The target is a flavodoxin-like domain-containing protein from Bacillota: MEHDINLNIHYTAPKEVWEKIDTVYLSMPYWAGDKNGPRWMGKDIDLWASVEPSGIQIAGTMPNDIWEGWYALLKKRLTEVLGYEIGEPEEGYDFKYFD

The starting minibinder: EPRYRRTLEVRPLDDGKVEAFWRRYRRVPGSPDEWELVREVVLVFDSLEAVLDMLRRLYERSFEFR

Predicted starting complex, target first:
């Protein structure tokens, strides 16, 4: 199953915010390192993160039943460290602008 | 061989602002010369300088996966 979503974290976020995001990324199940950018890998799992004009991107392959829990956990942990509700802009989640 | 291709098209607007079309394509499996559009974002900036600042920030945090 392929996934490709953007979250309401804007590319203008300052270094301190990216450091918090990076701590969340490495905390997630299946973390496989960031040699070529953040990756999560396992059986039938190959996810990566990037940054796009419409927010951070999480994309790749993961079985839907695992994805639902994993993605909810990612959004929850990002919300906790960033202090505002993290979600997809298309679902009505506003960006927080830092600069 | 890259799996993704990204393009940025920039057009001036009448009021001095700039319209940017950011597009991401994926290579069609089994067809190495074919690309399918998978995301498009249309943005308006106050200036070309703002577009260049966006590109710099994206470059710092974006990597291709292969």
């Amino acid at each position: 199953m392929e996934h490709d979503i953007n979250l309401n974290i804007h590319y203008t976020a300052p270094k301190e915010v990216w450091e918090k995001i990076d701590t969340v990324y490495l905390s997630m199940p299946y973390w496989a390192g960031d040699k070529n950018g953040p990756r999560w890998m396992g059986k039938d799992i190959d996810l990566w993160a990037s940054v796009e004009p419409s927010g951070i991107q999480i994309a790749g392959t993961m079985p839907n039943d695992i994805w639902e829990g994993w993605y909810a956990l990612l959004k929850k942990r990002l919300t906790e460290v960033l202090g505002y509700e993290i979600g997809e802009p298309e679902e009505g989640y506003d960006f927080k602008y830092f600069d | 061989e890259p799996r993704y291709r990204r393009t940025l098209e920039v057009r001036p607007l009448d009021d001095g602002k700039v319209e940017a079309f950011w597009r991401r394509y994926r290579r069609v499996p089994g067809s190495p010369d074919e690309w399918e559009l998978v995301r498009e974002v249309v943005l308006v900036f106050d200036s070309l300088e703002a577009v260049l600042d966006m590109l710099r920030r994206l470059y710092e945090r974006s990597f291709e996966f292969r």

Every structure and binding outcome here was computed, not measured.

With lysine in place of Arg6 and isoleucine in place of Phe63, the binder was predicted to bind about as well as the start, which remained the running best. On the first strand, Lys6 gained a salt bridge to the target's Glu52 and hydrogen bonds to its Ser50 and Gln57. Loop residue 63 traded target Gly37 for Trp48, but its neighbours lost contacts, perhaps cancelling the gains.

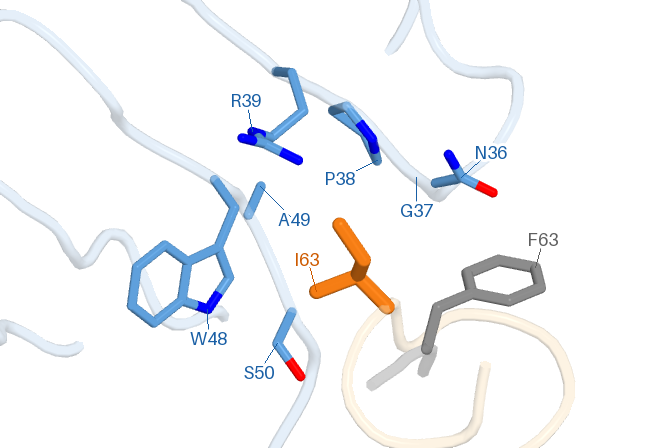
Isoleucine (orange) in place of Phe63 (gray), with target residues including Asn36, Gly37 and Trp48 in blue. Each close-up shows one of several predicted models, with close polar atoms joined by dashes; the text follows the consensus of the predictions, so the two can differ.

Histidine in place of Trp22 was expected to leave the binder less able to bind. From the second strand, tryptophan had rested against the target's Glu52 and Pro53. The variant could not be placed reliably, so a need for the larger ring is only an inference.

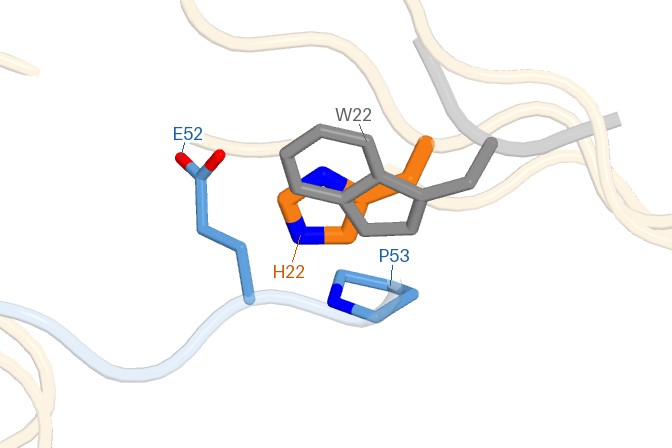
Histidine in place of Trp22, beside target Glu52 and Pro53.

With valine in place of Phe65, the binder's modelled hold was essentially unchanged, and the mutation was not kept. Valine met the target's Arg39 and Trp48 as phenylalanine had, suggesting that this loop position did not need a ring.

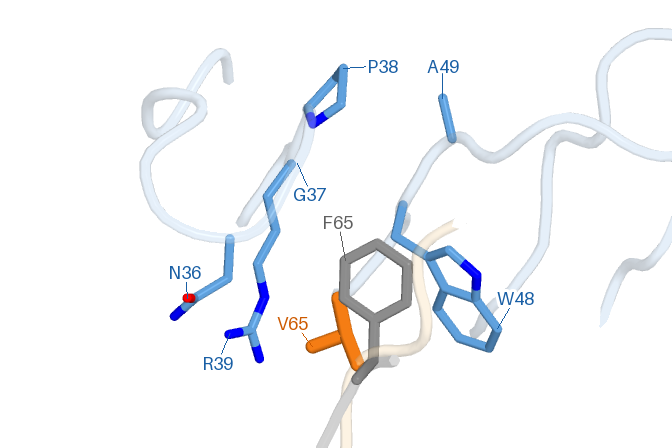
Valine in place of Phe65, near target Arg39 and Trp48.

Carrying alanine in place of Phe65, the binder again came out level with the running best in predicted binding. Alanine still touched the target's Trp48 but no longer reached its Arg39, a contact that seemed dispensable. Phenylalanine stayed.

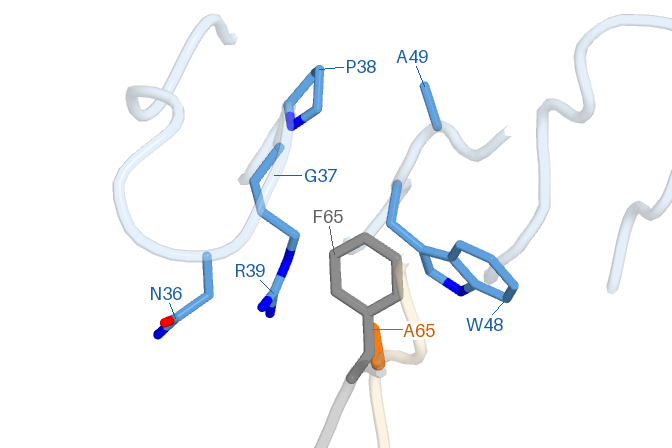
Alanine in place of Phe65, near target Arg39 and Trp48.

Threonine in place of Val41 and methionine in place of Arg61 were predicted to weaken binding. On the third strand, threonine preserved the contact with target Ser54. On the helix, methionine lay against the target's Tyr11, Trp18 and Val51 but could not replace arginine's salt bridge to Asp22. The binder also shifted and lost loop contacts, and neither mutation could be blamed alone.

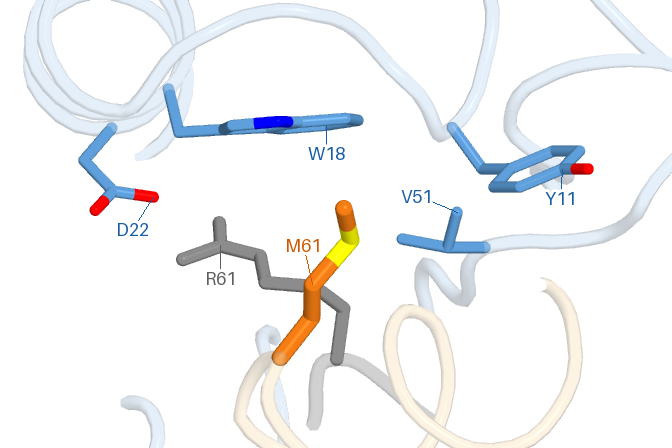
Methionine in place of Arg61, with target Tyr11, Trp18, Asp22 and Val51.

With glutamate in place of Leu43 and glycine in place of Ser62, the computed hold was far stronger, and this became the running best. Locally, both gave something up: strand residue 43 left the target's Pro53, and loop residue 62 lost its hydrogen bond to the backbone of target Val51. But the binder settled differently, with new hydrogen bonds from Tyr4 to target Asp4 and from Trp22 to target Glu52. Glycine's flexibility may have allowed the move, though the step did not separate the two mutations.

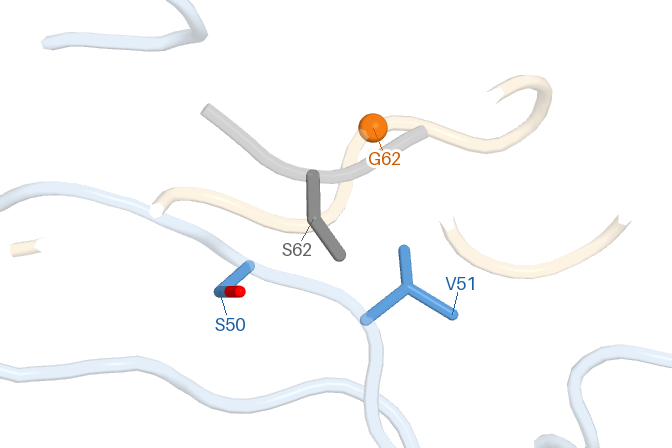
Glycine in place of Ser62, beside target Ser50 and Val51.

Carrying leucine in place of Arg57, the binder was predicted to be stronger again, and the mutation was kept. Arginine had leaned from the helix onto the target's Tyr11, while leucine reached both Tyr11 and Thr12. A branched, nonpolar side chain probably suited that aromatic ring and threonine methyl group better than a long, charged one.

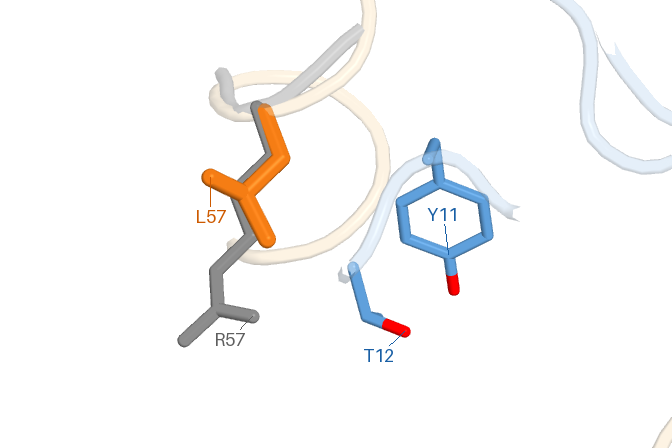
Leucine in place of Arg57, beside target Tyr11 and Thr12.

Glutamate in place of Arg11 and arginine in place of Glu64 were expected to leave the binder less able to bind. Strand position 11 had no lasting target contact either way. Loop residue 64 kept its backbone hydrogen bond to the target's Ser50, but its side chain left Trp48 and Ser50 for Asn36 and Gly37. The contacts did not reveal which mutation was responsible.

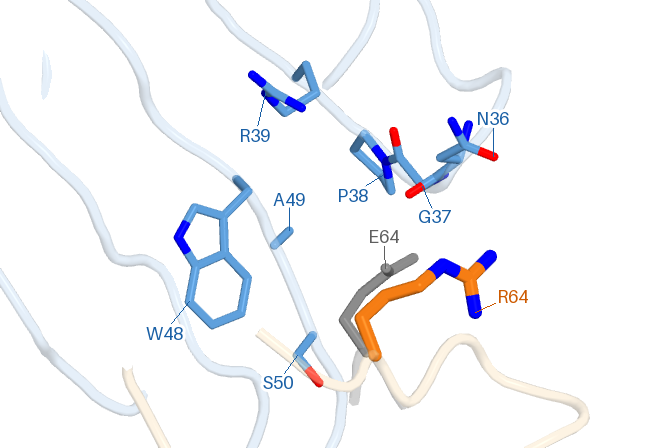
Arginine in place of Glu64, near target Asn36, Gly37, Trp48 and Ser50.

With asparagine in place of Trp22 and arginine in place of Gly62, the modelled hold was weaker. Arg62 formed salt bridges to the target's Asp22 and Asp34, whereas the small asparagine touched target Pro53 but lost Glu52. As with histidine earlier, losing tryptophan's broad surface may have been costly.

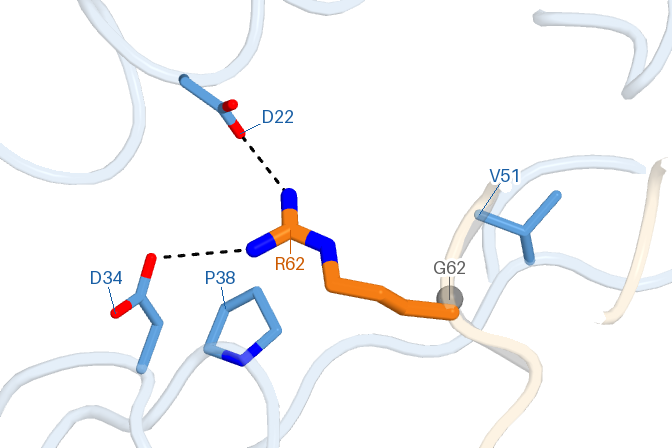
Arginine in place of Gly62, with target Asp22, Asp34, Pro38 and Val51.

Carrying leucine in place of Arg3 and glycine in place of Met54, the binder was predicted to be far weaker than the running best. Loop residue 3 lost its salt bridge to target Glu2. Methionine had covered the target's Tyr11 and Pro53, while glycine only grazed Tyr11. Glycine also tends to destabilize helices, which may have added to the damage.

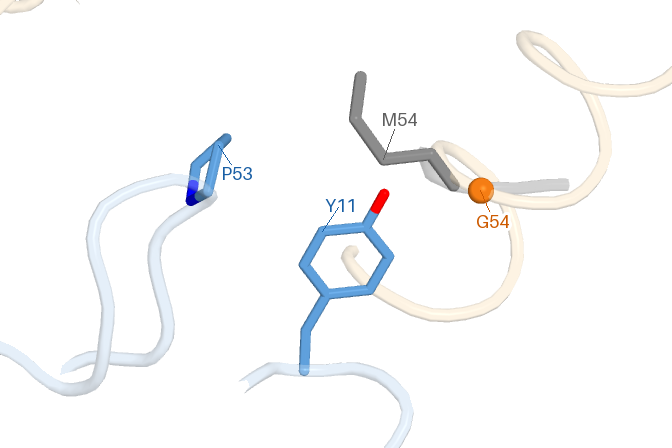
Glycine in place of Met54, near target Tyr11 and Pro53.

Aspartate in place of Glu43 and tyrosine in place of Phe63 were expected to reduce binding. Little changed locally: residue 43 lost a glancing contact with target Tyr11, and either ring at 63 lay against target Glu52. The cost may have arisen elsewhere, as the binder's Arg6 and Trp22 lost hydrogen bonds to the target's Gln57 and Glu52, respectively.

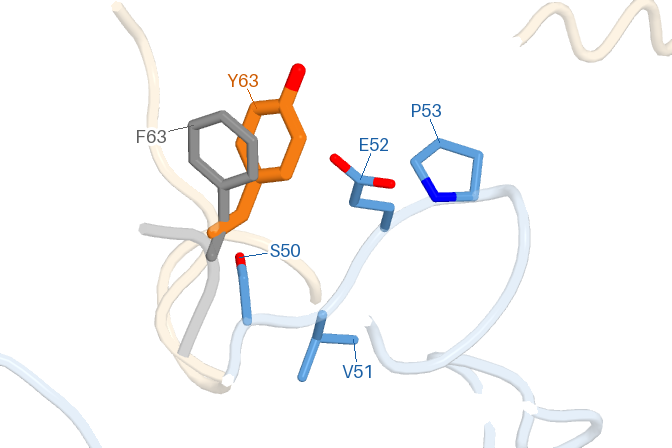
Tyrosine in place of Phe63, beside target Val51, Glu52 and Pro53.

With tyrosine in place of Arg6 and arginine in place of Glu64, the computed hold was stronger, and both were carried forward. Tyrosine gave up a salt bridge to target Glu52, and residue 64 kept only its backbone bond to target Ser50. Meanwhile, the binder's Arg39 gained a hydrogen bond to the backbone of target Asp4, and its Phe63 settled against target Val51. Arg64 had also appeared in a losing pair, so its partner seemed to matter, though the contacts did not clearly explain the gain.

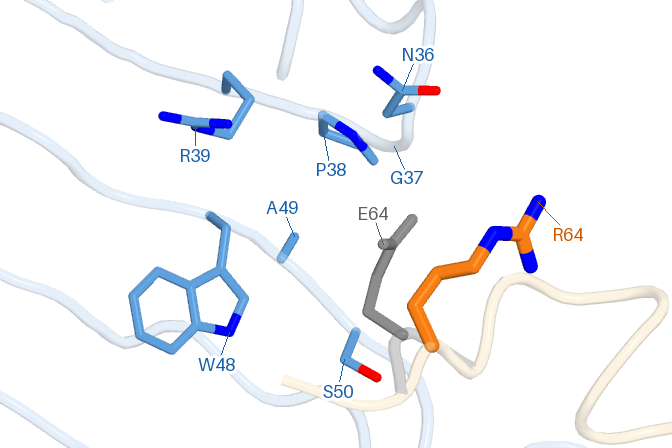
Arginine in place of Glu64, with target Asn36, Trp48 and Ser50.

Carrying leucine in place of Val10 and threonine in place of Ser31, the binder was predicted to bind much like the running best, which stayed as it was. Neither the strand site nor the loop site engaged the target steadily, before or after.

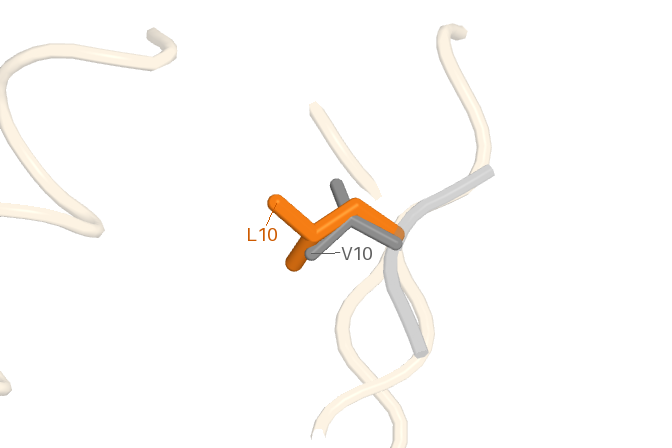
Leucine in place of Val10, with no target residue close enough to draw.

Alanine in place of Val41 was expected to leave the binder less able to bind. Valine had spanned the target's Pro53 and Ser54, but alanine reached only Pro53. New polar contacts from the binder's Arg24 and Arg39 apparently did not make up for the lost packing.

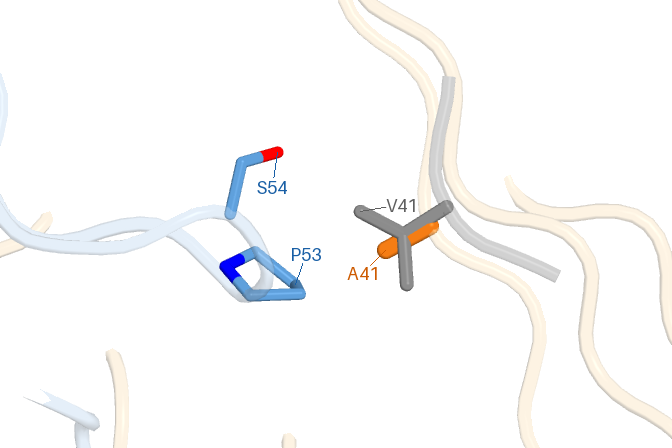
Alanine in place of Val41, beside target Pro53 and Ser54.

With threonine in place of Leu57 and asparagine in place of Phe63, the modelled hold was far weaker. Threonine kept the target's Tyr11 but lost Thr12, while asparagine stayed against target Val51 and added a hydrogen bond to its backbone. Both mutations made nonpolar side chains smaller and more polar, suggesting that hydrophobic coverage was worth more here than extra hydrogen bonds.

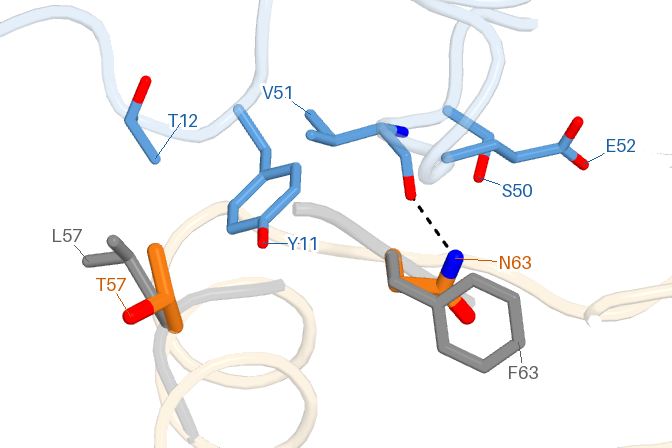
Threonine in place of Leu57 and asparagine in place of Phe63, near target Tyr11, Thr12 and Val51.

Carrying tryptophan in place of Tyr4 and lysine in place of Leu58, the binder was predicted to be far weaker. Tyr4, on the first strand, had touched target Trp48, and Leu58, on the helix, had nestled among the target's Tyr11, Val51, Glu52 and Pro53. No dependable arrangement emerged for the variant. Burying lysine's charge was a plausible cause, although the bulkier tryptophan could have contributed.

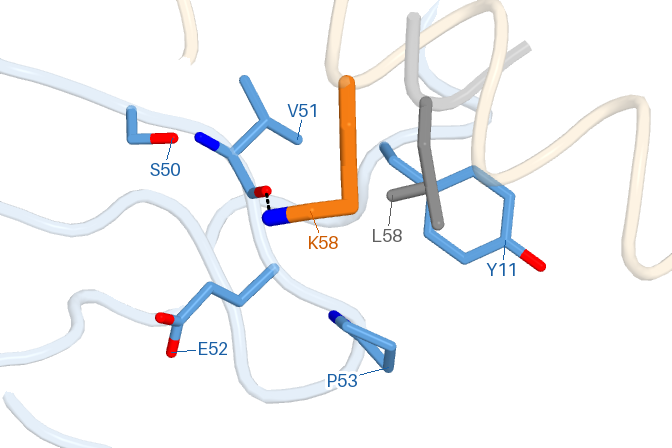
Lysine in place of Leu58, among target Tyr11, Val51, Glu52 and Pro53.

The best design overall came from the twelfth step and carried Tyr6, Glu43, Leu57, Gly62 and Arg64. It was predicted to bind far better than the start, with a confidently modelled interface.

Its sequence: EPRYRYTLEVRPLDDGKVEAFWRRYRRVPGSPDEWELVREVVEVFDSLEAVLDMLRLLYERGFRFR

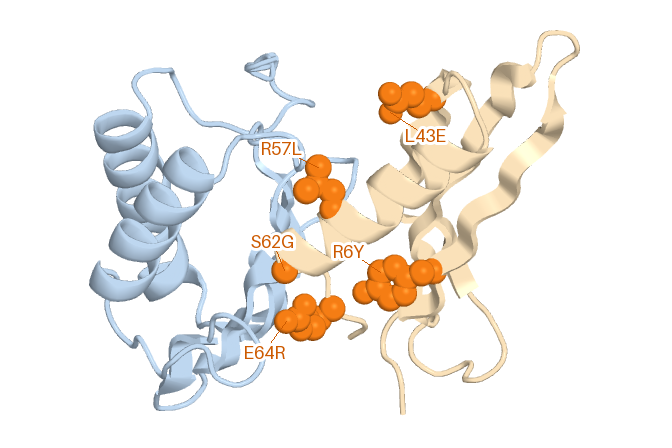
The final complex, with the target pale blue, the binder pale orange and the side chains that differ from the start as orange spheres.

For this target, the predictions favor nonpolar coverage of its Tyr11, Thr12 and the stretch from Val51 to Ser54. On the binder, that means a large aromatic at 22, valine rather than alanine at 41, hydrophobic helix residues at 54, 57 and 58, and phenylalanine at 63. Single mutations support the choices at 22, 41 and 57, while the others rest on pairs, as does the case for Glu43 with Gly62 and Tyr6 with Arg64.

Around that core, the favored design sets Arg24 against the target's acidic Asp4 and Glu52, and its own Arg39 within hydrogen-bonding reach of target Asp4 and Asn6. Binder position 65 appears to tolerate small side chains. The predictions argue against shrinking the core residues or making them polar or charged, even when new hydrogen bonds or salt bridges appear in return.